The target is a type I restriction-modification DNA specificity domain-containing protein from Enterobacteriaceae: MTPYLRVANVHDNEIRTDDIKLMNFTPEEQTLYSLKFGDILLNEGQSLELVGRSAIFRDEIAQVCFQNTLIRLRANESVSNEYILEYFRHCLYSGRFQKAATQTTNIAHLSISRLAPIEFPLPPYKEQVRIVSKIKKLEILCENIKTKLKSAQQTQLHLADALTDTAIN

The starting design is a 67-residue minibinder: MKVIIIIVSPTDPILSKGPVIRLAAYEVEADDEEAIEKEVEKAKKKFKEEFGLDDDDDIFVQLYRRN

A model of the two together, with the target as the first chain:
């Protein structure tokens, strides 16, 4: 019995481990479906909004495999896994994955044959690292702004409640 | 001229080798199209050795040119 990751475990730049299932993998299947640090997993089938959602495996679970409803991407040393993840997030949010996918009524499928021909705009490794660093800095700024907005909204709600209580009484 | 050779290889679904994509980049210096073609062939060979591919596996090559 081997732990394995499914579509439900792969979120936007996050591998969730709160519900890990087990199944039998033959030795050949374990060789084929095992995960290594830095592997990128993509959802092959999901709602149209979430098809191609991806995350980096960072050894969250020892000796884990993946289910074939996911696609595993593995790259050489000249490719930043963080850069590829950010490129895939761009493809998800820009609609490029949705255009590449086929769709039934409720399920979109981004098969390996449709994903592999997608252009990979890889600049030199040093620039890949620089781009990732800039994106992470911008994400921190965005989170700080969101936190300040939530705090301001809570202040407005407390004032509204206080004014309502005064008017009732 | 700095050129990045990008090689992508999906598993063949007919061979049932799992849904795996292999990706590599090779940064090279090449001054003309003939030199680029030679570097592409070197990169293809290196890619097949690194990932254990045979001649039946599909590969896709992209070029990215930067100063």
């Amino acid at each position: 019995m081997t732990p394995y990751l499914r579509v439900a475990n792969v979120h936007d730049n996050e591998i969730r481990t709160d519900d890990i299932k087990l199944m039998n993998f033959t030795p050949e299947e374990q060789t084929l479906y095992s995960l290594k640090f830095g592997d990128i997993l993509l959802n092959e089938g999901q709602s149209l909004e979430l098809v191609g959602r991806s995350a980096i495996f960072r050894d969250e679970i020892a000796q884990v495999c993946f289910q074939n409803t996911l696609i595993r991407l593995r790259a050489n040393e000249s490719v930043s896994n963080e850069y590829i993840l950010e490129y895939f997030r761009h493809c998800l949010y820009s609609g490029r994955f949705q255009k590449a996918a086929t769709q039934t009524t409720n399920i979109a499928h981004l098969s390996i044959s449709r994903l592999a021909p997608i252009e990979f705009p890889l600049p030199p490794y040093k620039e890949q690292v620089r781009i990732v660093s800039k994106i992470k800095k911008l994400e921190i700024l965005c989170e700080n702004i969101k936190t300040k907005l939530k705090s301001a909204q809570q202040t407005q709600l407390h004032l509204a409640d206080a004014l309502t209580d005064t008017a009732i009484n | 001229m700095k050129v990045i050779i990008i090689i992508v290889s999906p598993t063949d679904p007919i061979l049932s080798k799992g849904p795996v994509i292999r990706l590599a980049a090779y940064e090279v210096e090449a001054d003309d199209e003939e030199a680029i073609e030679k570097e592409v062939e070197k990169a293809k060979k290196k890619f097949k050795e690194e990932f254990g591919l045979d001649d039946d596996d599909d590969i896709f090559v992209q070029l990215y040119r930067r100063n």

The binder's second strand pairs, backbone to backbone, with the target strand and loop running from R72 to N76. Binder I21 and L23 point into a largely hydrophobic surface that includes target L73, I84, I112, L115, F120 and L122, while the binder's first and third strands lie along the target stretch from A116 to P124. All structures and binding changes here come from computation, not from the lab. Each mutant is made from, and compared with, the best design so far, called the template.

The T11Y/S16D mutant's predicted affinity stays about level with the template, which is retained. Binder Y11 reaches target L32, and D16 forms a backbone hydrogen bond with target N68. Nearby, binder K17 picks up target M23, but P19 loses target F66. The loop seems to rearrange without net benefit.

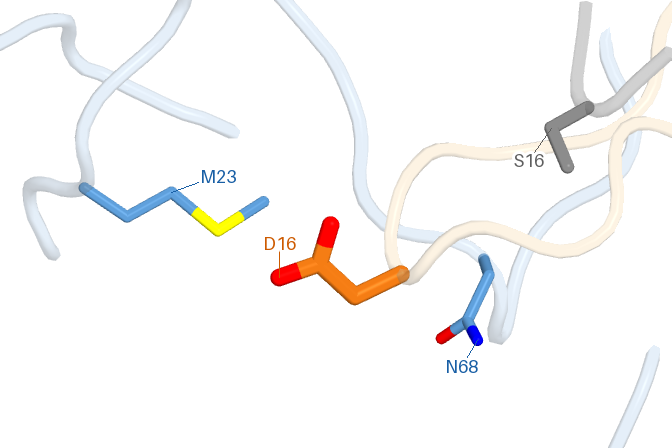
S16D near target M23 and N68, with the old binder laid onto the new pose, the old side chain gray, the new one orange and target residues blue. In every panel, a dashed line is a polar contact in that particular model; the discussion ignores those that don't recur across predictions.

If R22K and A24K are made, the binder is predicted to bind far worse. In the template, R22 only grazes target R74 and A24 rests against target N76. The mutant cannot be placed reliably, so its contacts are unknown. A long, charged lysine may fit poorly where alanine sat.

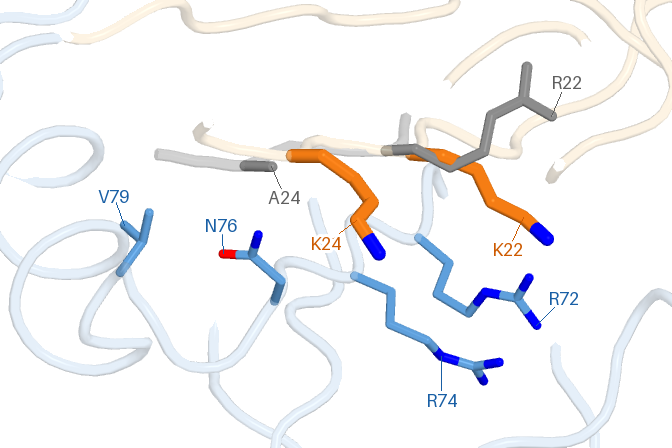
A24K and R22K, with target R72, R74, N76 and V79.

Computed for K2F with A24L: far weaker binding. Binder position 2 makes no lasting contact either way, and L24 still meets target N76. The binder shifts, however: I4 and I6 leave target L122 to P124, while I7 and S9 meet target A116 and I112. Extra bulk at 24 may displace it, though K2F could contribute.

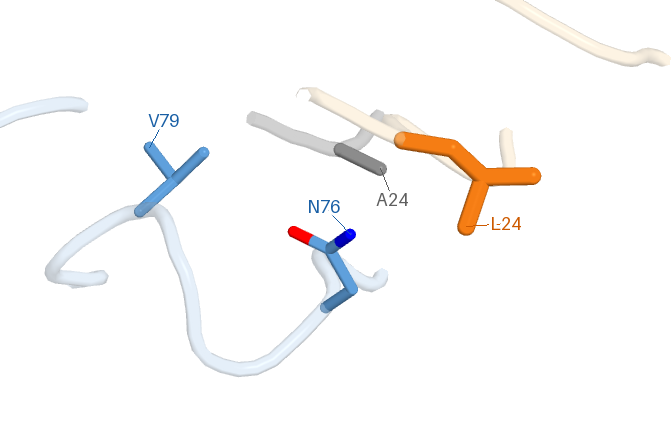
A24L beside target N76 and V79.

Following V8I and Y26W, the target is expected to be bound less well than by the template. Binder V8 touches both target A116 and F120, whereas I8 keeps only F120. Position 26 just brushes target N76 with either ring. Valine may fit better, but the two substitutions are not separated.

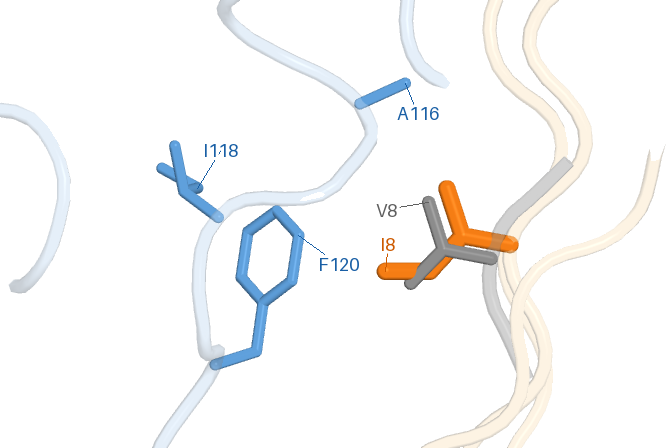
V8I with target A116, I118 and F120.

It would seem that R22K with L23I leaves predicted affinity lower. Binder K22 is as peripheral as R22 was. I23 keeps the backbone bonds and target L73, A75 and F120, but loses V79, I84 and L122, and binder A25 loses its hydrogen bond to target N76. Isoleucine branches closer to the backbone and probably cannot fill the pocket as leucine does.

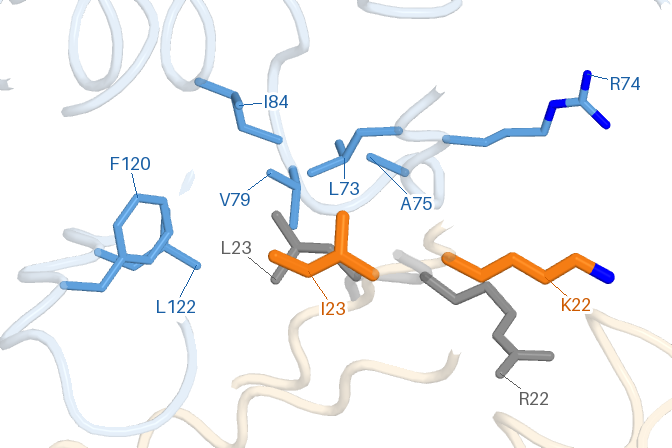
L23I and R22K, with target L73, R74, A75, V79, I84, F120 and L122.

The P19E/F60W mutant's computed affinity sinks below the template's. Binder P19 lies against target F66, N68 and I71. E19 trades these for target I112 and comes close to target E44, where like charges probably repel. W60 touches target A116 just as F60 did, and a new salt bridge from binder K17 to target E29 does not rescue the mutant.

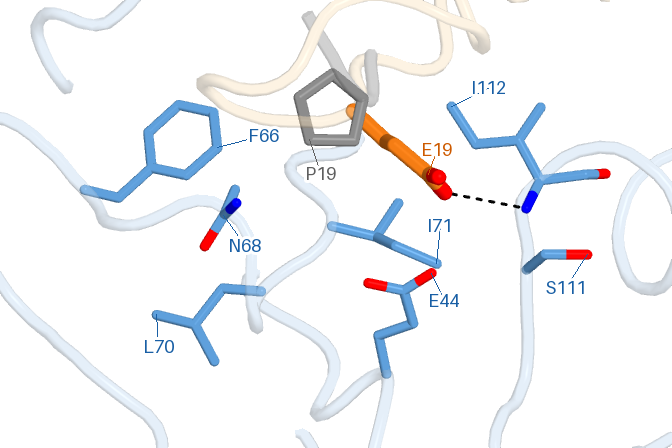
P19E among target E44, F66, N68, I71 and I112.

With L23Q and Y26R, the binder is expected to bind far worse. No dependable pose emerges. Binder Y26 has little contact to lose, but L23 is surrounded by hydrophobic target side chains, and burying a polar amide there is the likelier cost.

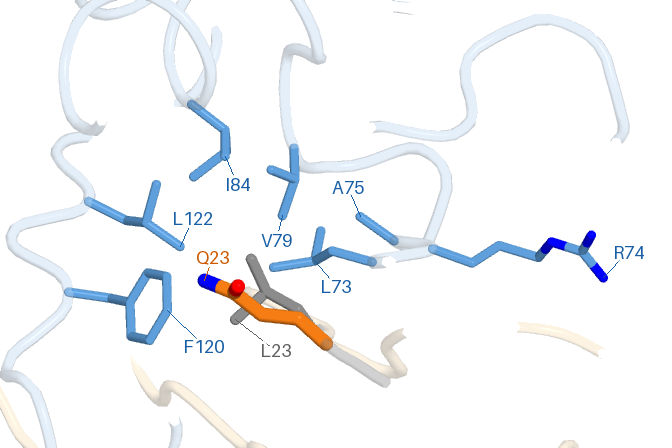
L23Q laid onto the template's pose, with target L73, V79, I84, F120 and L122.

Computed for Y26P with Y64D: a large loss of binding. The binder's position becomes uncertain. The two tyrosines only skim target N76 and L122, so lost contacts explain little. Proline lacks a backbone NH and aspartate is a poor strand former, so the binder's own sheet may suffer.

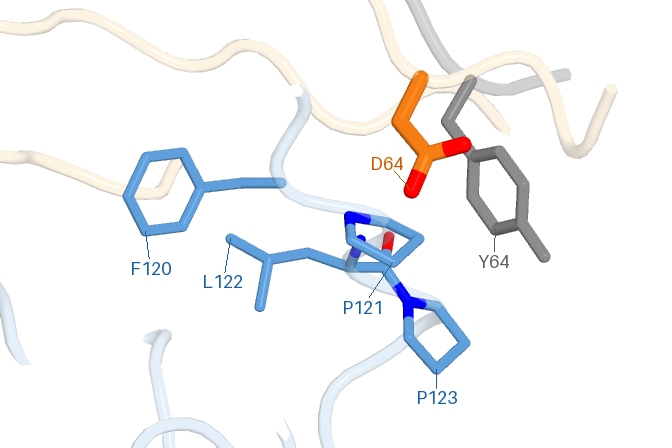
Y64D laid onto the template's pose, near target F120, P121, L122 and P123.

After A24K and R66L, predicted binding is far poorer than the template's. Binder K24 still meets target N76, and L66 gains target P124. But binder I4 loses target P123 and P124, and V8 loses F120. As with leucine, a larger residue at 24 accompanies a loosened first strand, which suggests that this position needs to stay small.

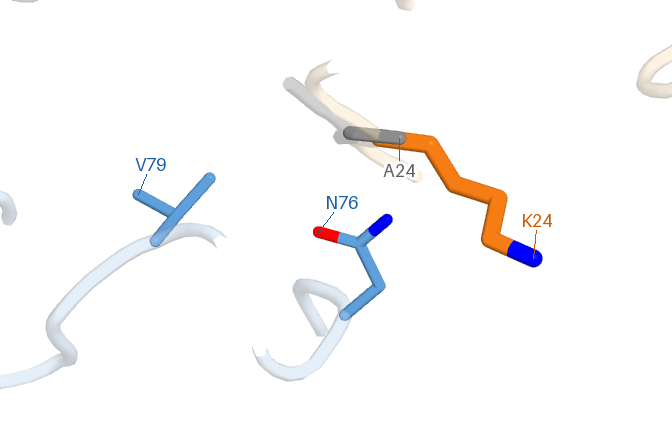
A24K beside target N76 and V79.

P19K with Q62M appears to lower the modelled affinity. Binder K19 forms a salt bridge with target E44 but gives up F66 and N68. M62 touches target P117 and cannot make glutamine's hydrogen bond to the target F120 backbone. Binder I4, V8 and P10 also lose contacts. A complementary charge at 19 is not enough in this combination.

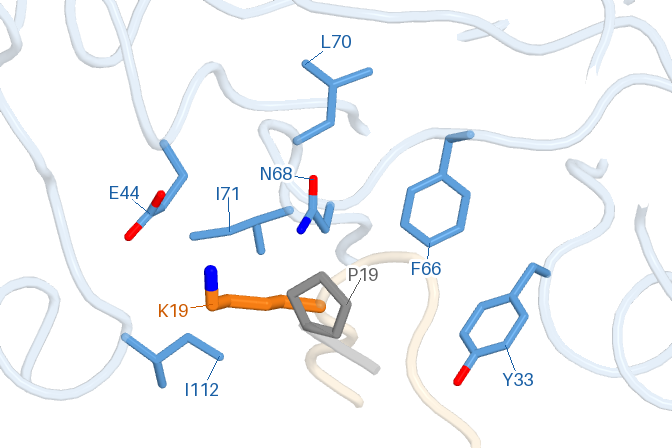
P19K with target E44, F66, N68 and I71.

The L23W/Q62S mutant's predicted affinity falls far below the template's. It has no trustworthy pose. Tryptophan is probably too large for the pocket around binder L23, and serine at 62 is probably too short to reach the target F120 backbone.

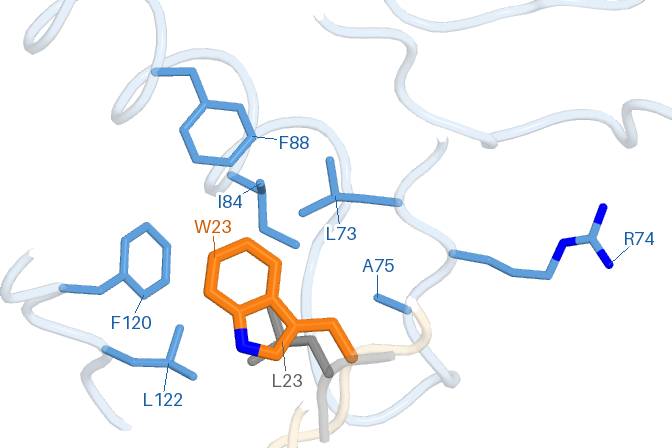
L23W with target L73, A75, I84, F88, F120 and L122.

If L23Y and A24K are made, computed binding is far worse. The binder again cannot be located with confidence. Tyrosine would force a ring and a hydroxyl into the leucine pocket, but A24K accompanies large losses elsewhere, so the tyrosine's share is unknown.

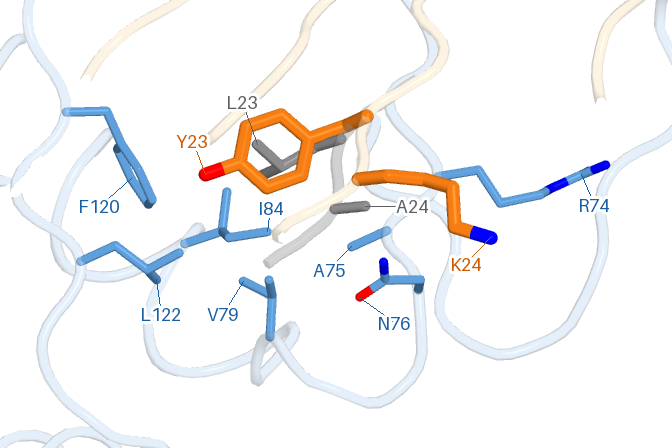
L23Y and A24K, with target N76, V79, I84, F120 and L122.

Computed for S16T with I21Q: much weaker binding. No reliable complex is found. Binder S16 has no stable contact, whereas I21 sits among target I71, L73, I112 and L115. A polar side chain in that hydrophobic patch is the more plausible cause.

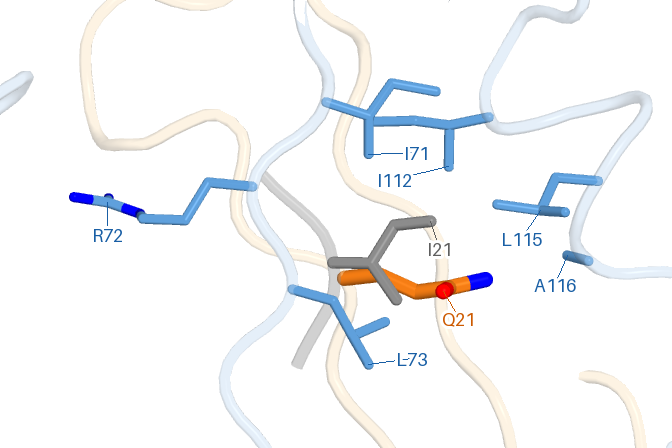
I21Q among target I71, L73, I112, L115 and A116.

Following P19N and I21L, the target is predicted to be bound better, and this mutant becomes the template. Binder N19 keeps target I71 and the backbone bond to R72, and hydrogen-bonds to target E44 and the backbone of N68 and L70. A short, neutral amide seems to suit this polar spot better than either long, charged side chain. L21 stays in the hydrophobic patch, exchanging target I71 for A116, and binder Q62 adds a bond to the target I118 backbone. Either substitution, or both, may account for the gain.

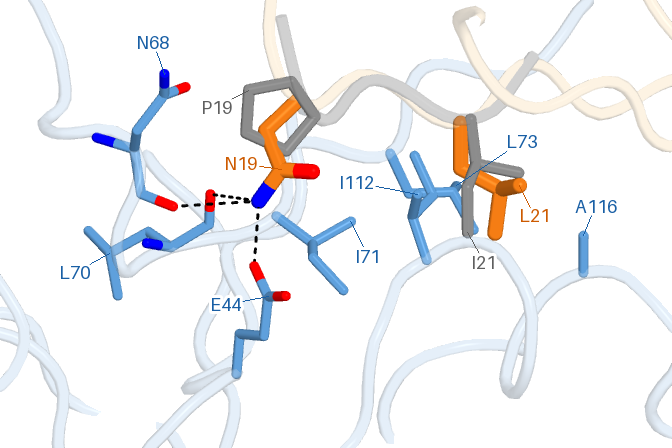
I21L and P19N, with target E44, N68, L70, I71, L73, I112 and A116.

It would seem that F60Y with R66H leaves predicted affinity about where it was, so the template stands. Binder Y60 covers target A116 and P117 as phenylalanine does, with no bond from its hydroxyl. H66 has less contact with target P124 than R66 has in this template, at little apparent cost.

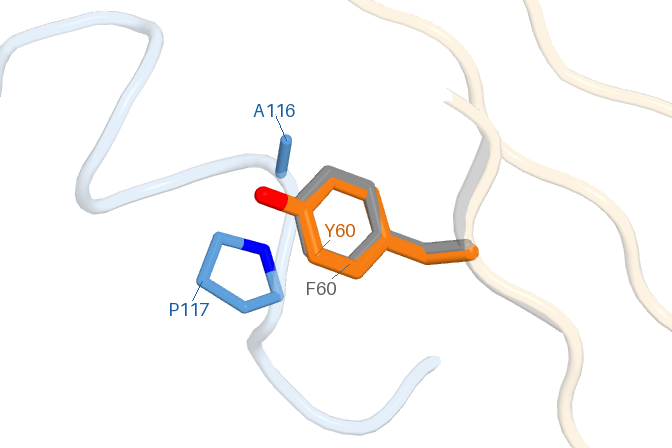
F60Y against target A116 and P117.

The L21I/Q62T mutant's modelled affinity drops below the template's. Binder I21 regains target I71 but loses L115 and A116. T62 loses the bonds to the target I118 and F120 backbone and the contact with E119. Binder I6, V8 and L23 all lose target F120 too. The result fits a preference for L21, for Q62, or for both.

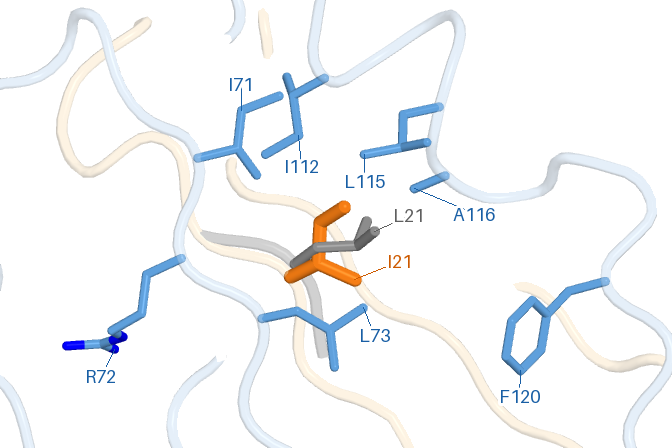
L21I with target I71, L73, I112, L115, A116 and F120.

If S16N and V20T are made, the binder is expected to bind better, and both substitutions are carried into the template. Binder S16 only grazes target L32, while N16 hydrogen-bonds to target Y33 and rests against N68. T20 keeps valine's branched shape and its contact with target R72, and adds a hydrogen bond to that residue. Both plausibly help by giving polar target groups a partner.

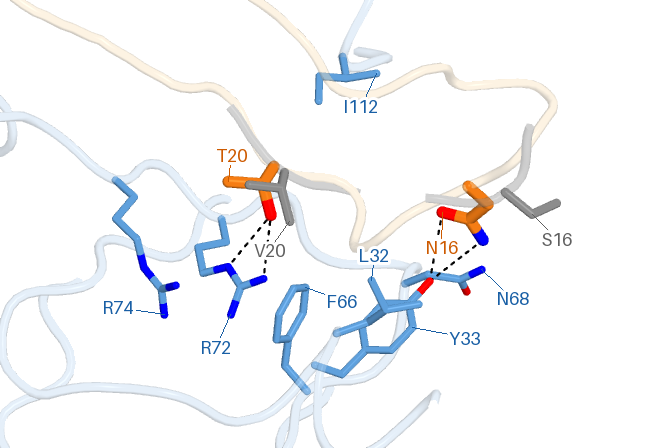
V20T and S16N, with target L32, Y33, N68 and R72.

Computed for I4M with A25M: tighter binding, and this mutant replaces the template. Binder A25 offers only a backbone hydrogen bond to target N76. M25 keeps it, adds another to target S78, and lays its side chain against S78, L122 and P124. M4 holds target P124 but loses P123, while binder I6 loses target F120 and R66 loses P124. The added coverage points to M25, though it is not tested alone.

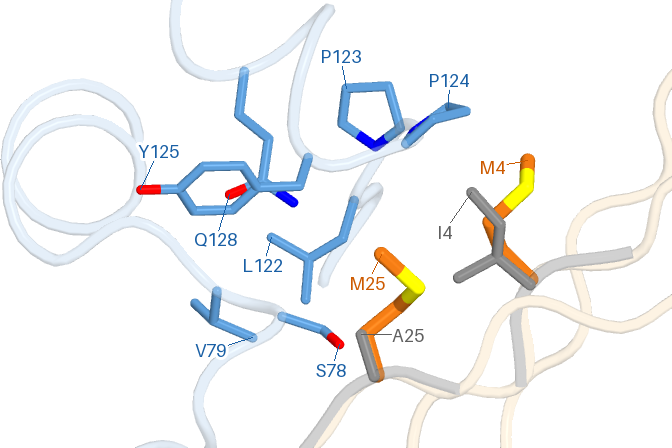
A25M and I4M, with target S78, V79, L122, P123 and P124.

The best design carries I4M, S16N, P19N, V20T, I21L and A25M. It has a confidently modelled interface and is predicted to bind far better than the start: MKVMIIIVSPTDPILNKGNTLRLAMYEVEADDEEAIEKEVEKAKKKFKEEFGLDDDDDIFVQLYRRN

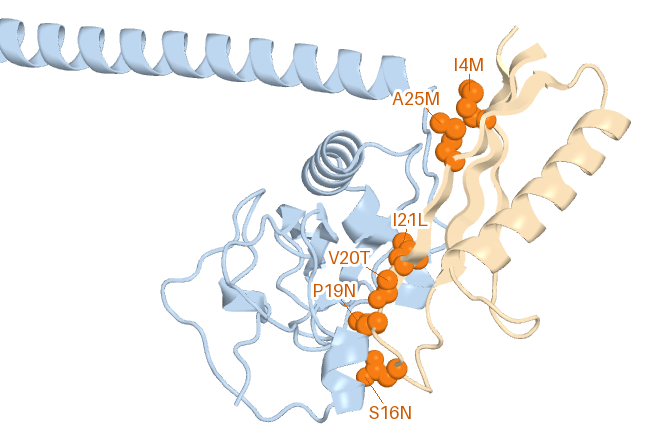
The final complex, with the target pale blue, the binder pale orange and side chains that differ from the start as orange spheres.

Against this target, the predictions favor a binder strand paired with the target backbone at R72, R74 and N76 and anchored by aliphatic side chains. Leucine at binder 23 fills the pocket lined by target L73, A75, V79, I84, F120 and L122, and leucine at 21 covers target I112, L115 and A116. Methionine at 25 extends the contact toward target P124, and valine at 8 and phenylalanine or tyrosine at 60 cover target A116.

Around that core, they favor neutral hydrogen-bonding side chains: asparagine at binder 16 for target Y33, asparagine at 19 for target E44 and the nearby backbone, threonine at 20 for target R72, and glutamine at 62 for the target I118 and F120 backbone.

They disfavor glutamine at binder 21 or 23, isoleucine or aromatic rings at 23, lysine or leucine in place of A24, charge at 19, replacing Q62, and poor strand formers in the sheet. Every mutant carries two substitutions, so these preferences are inferred from contacts and recurring patterns.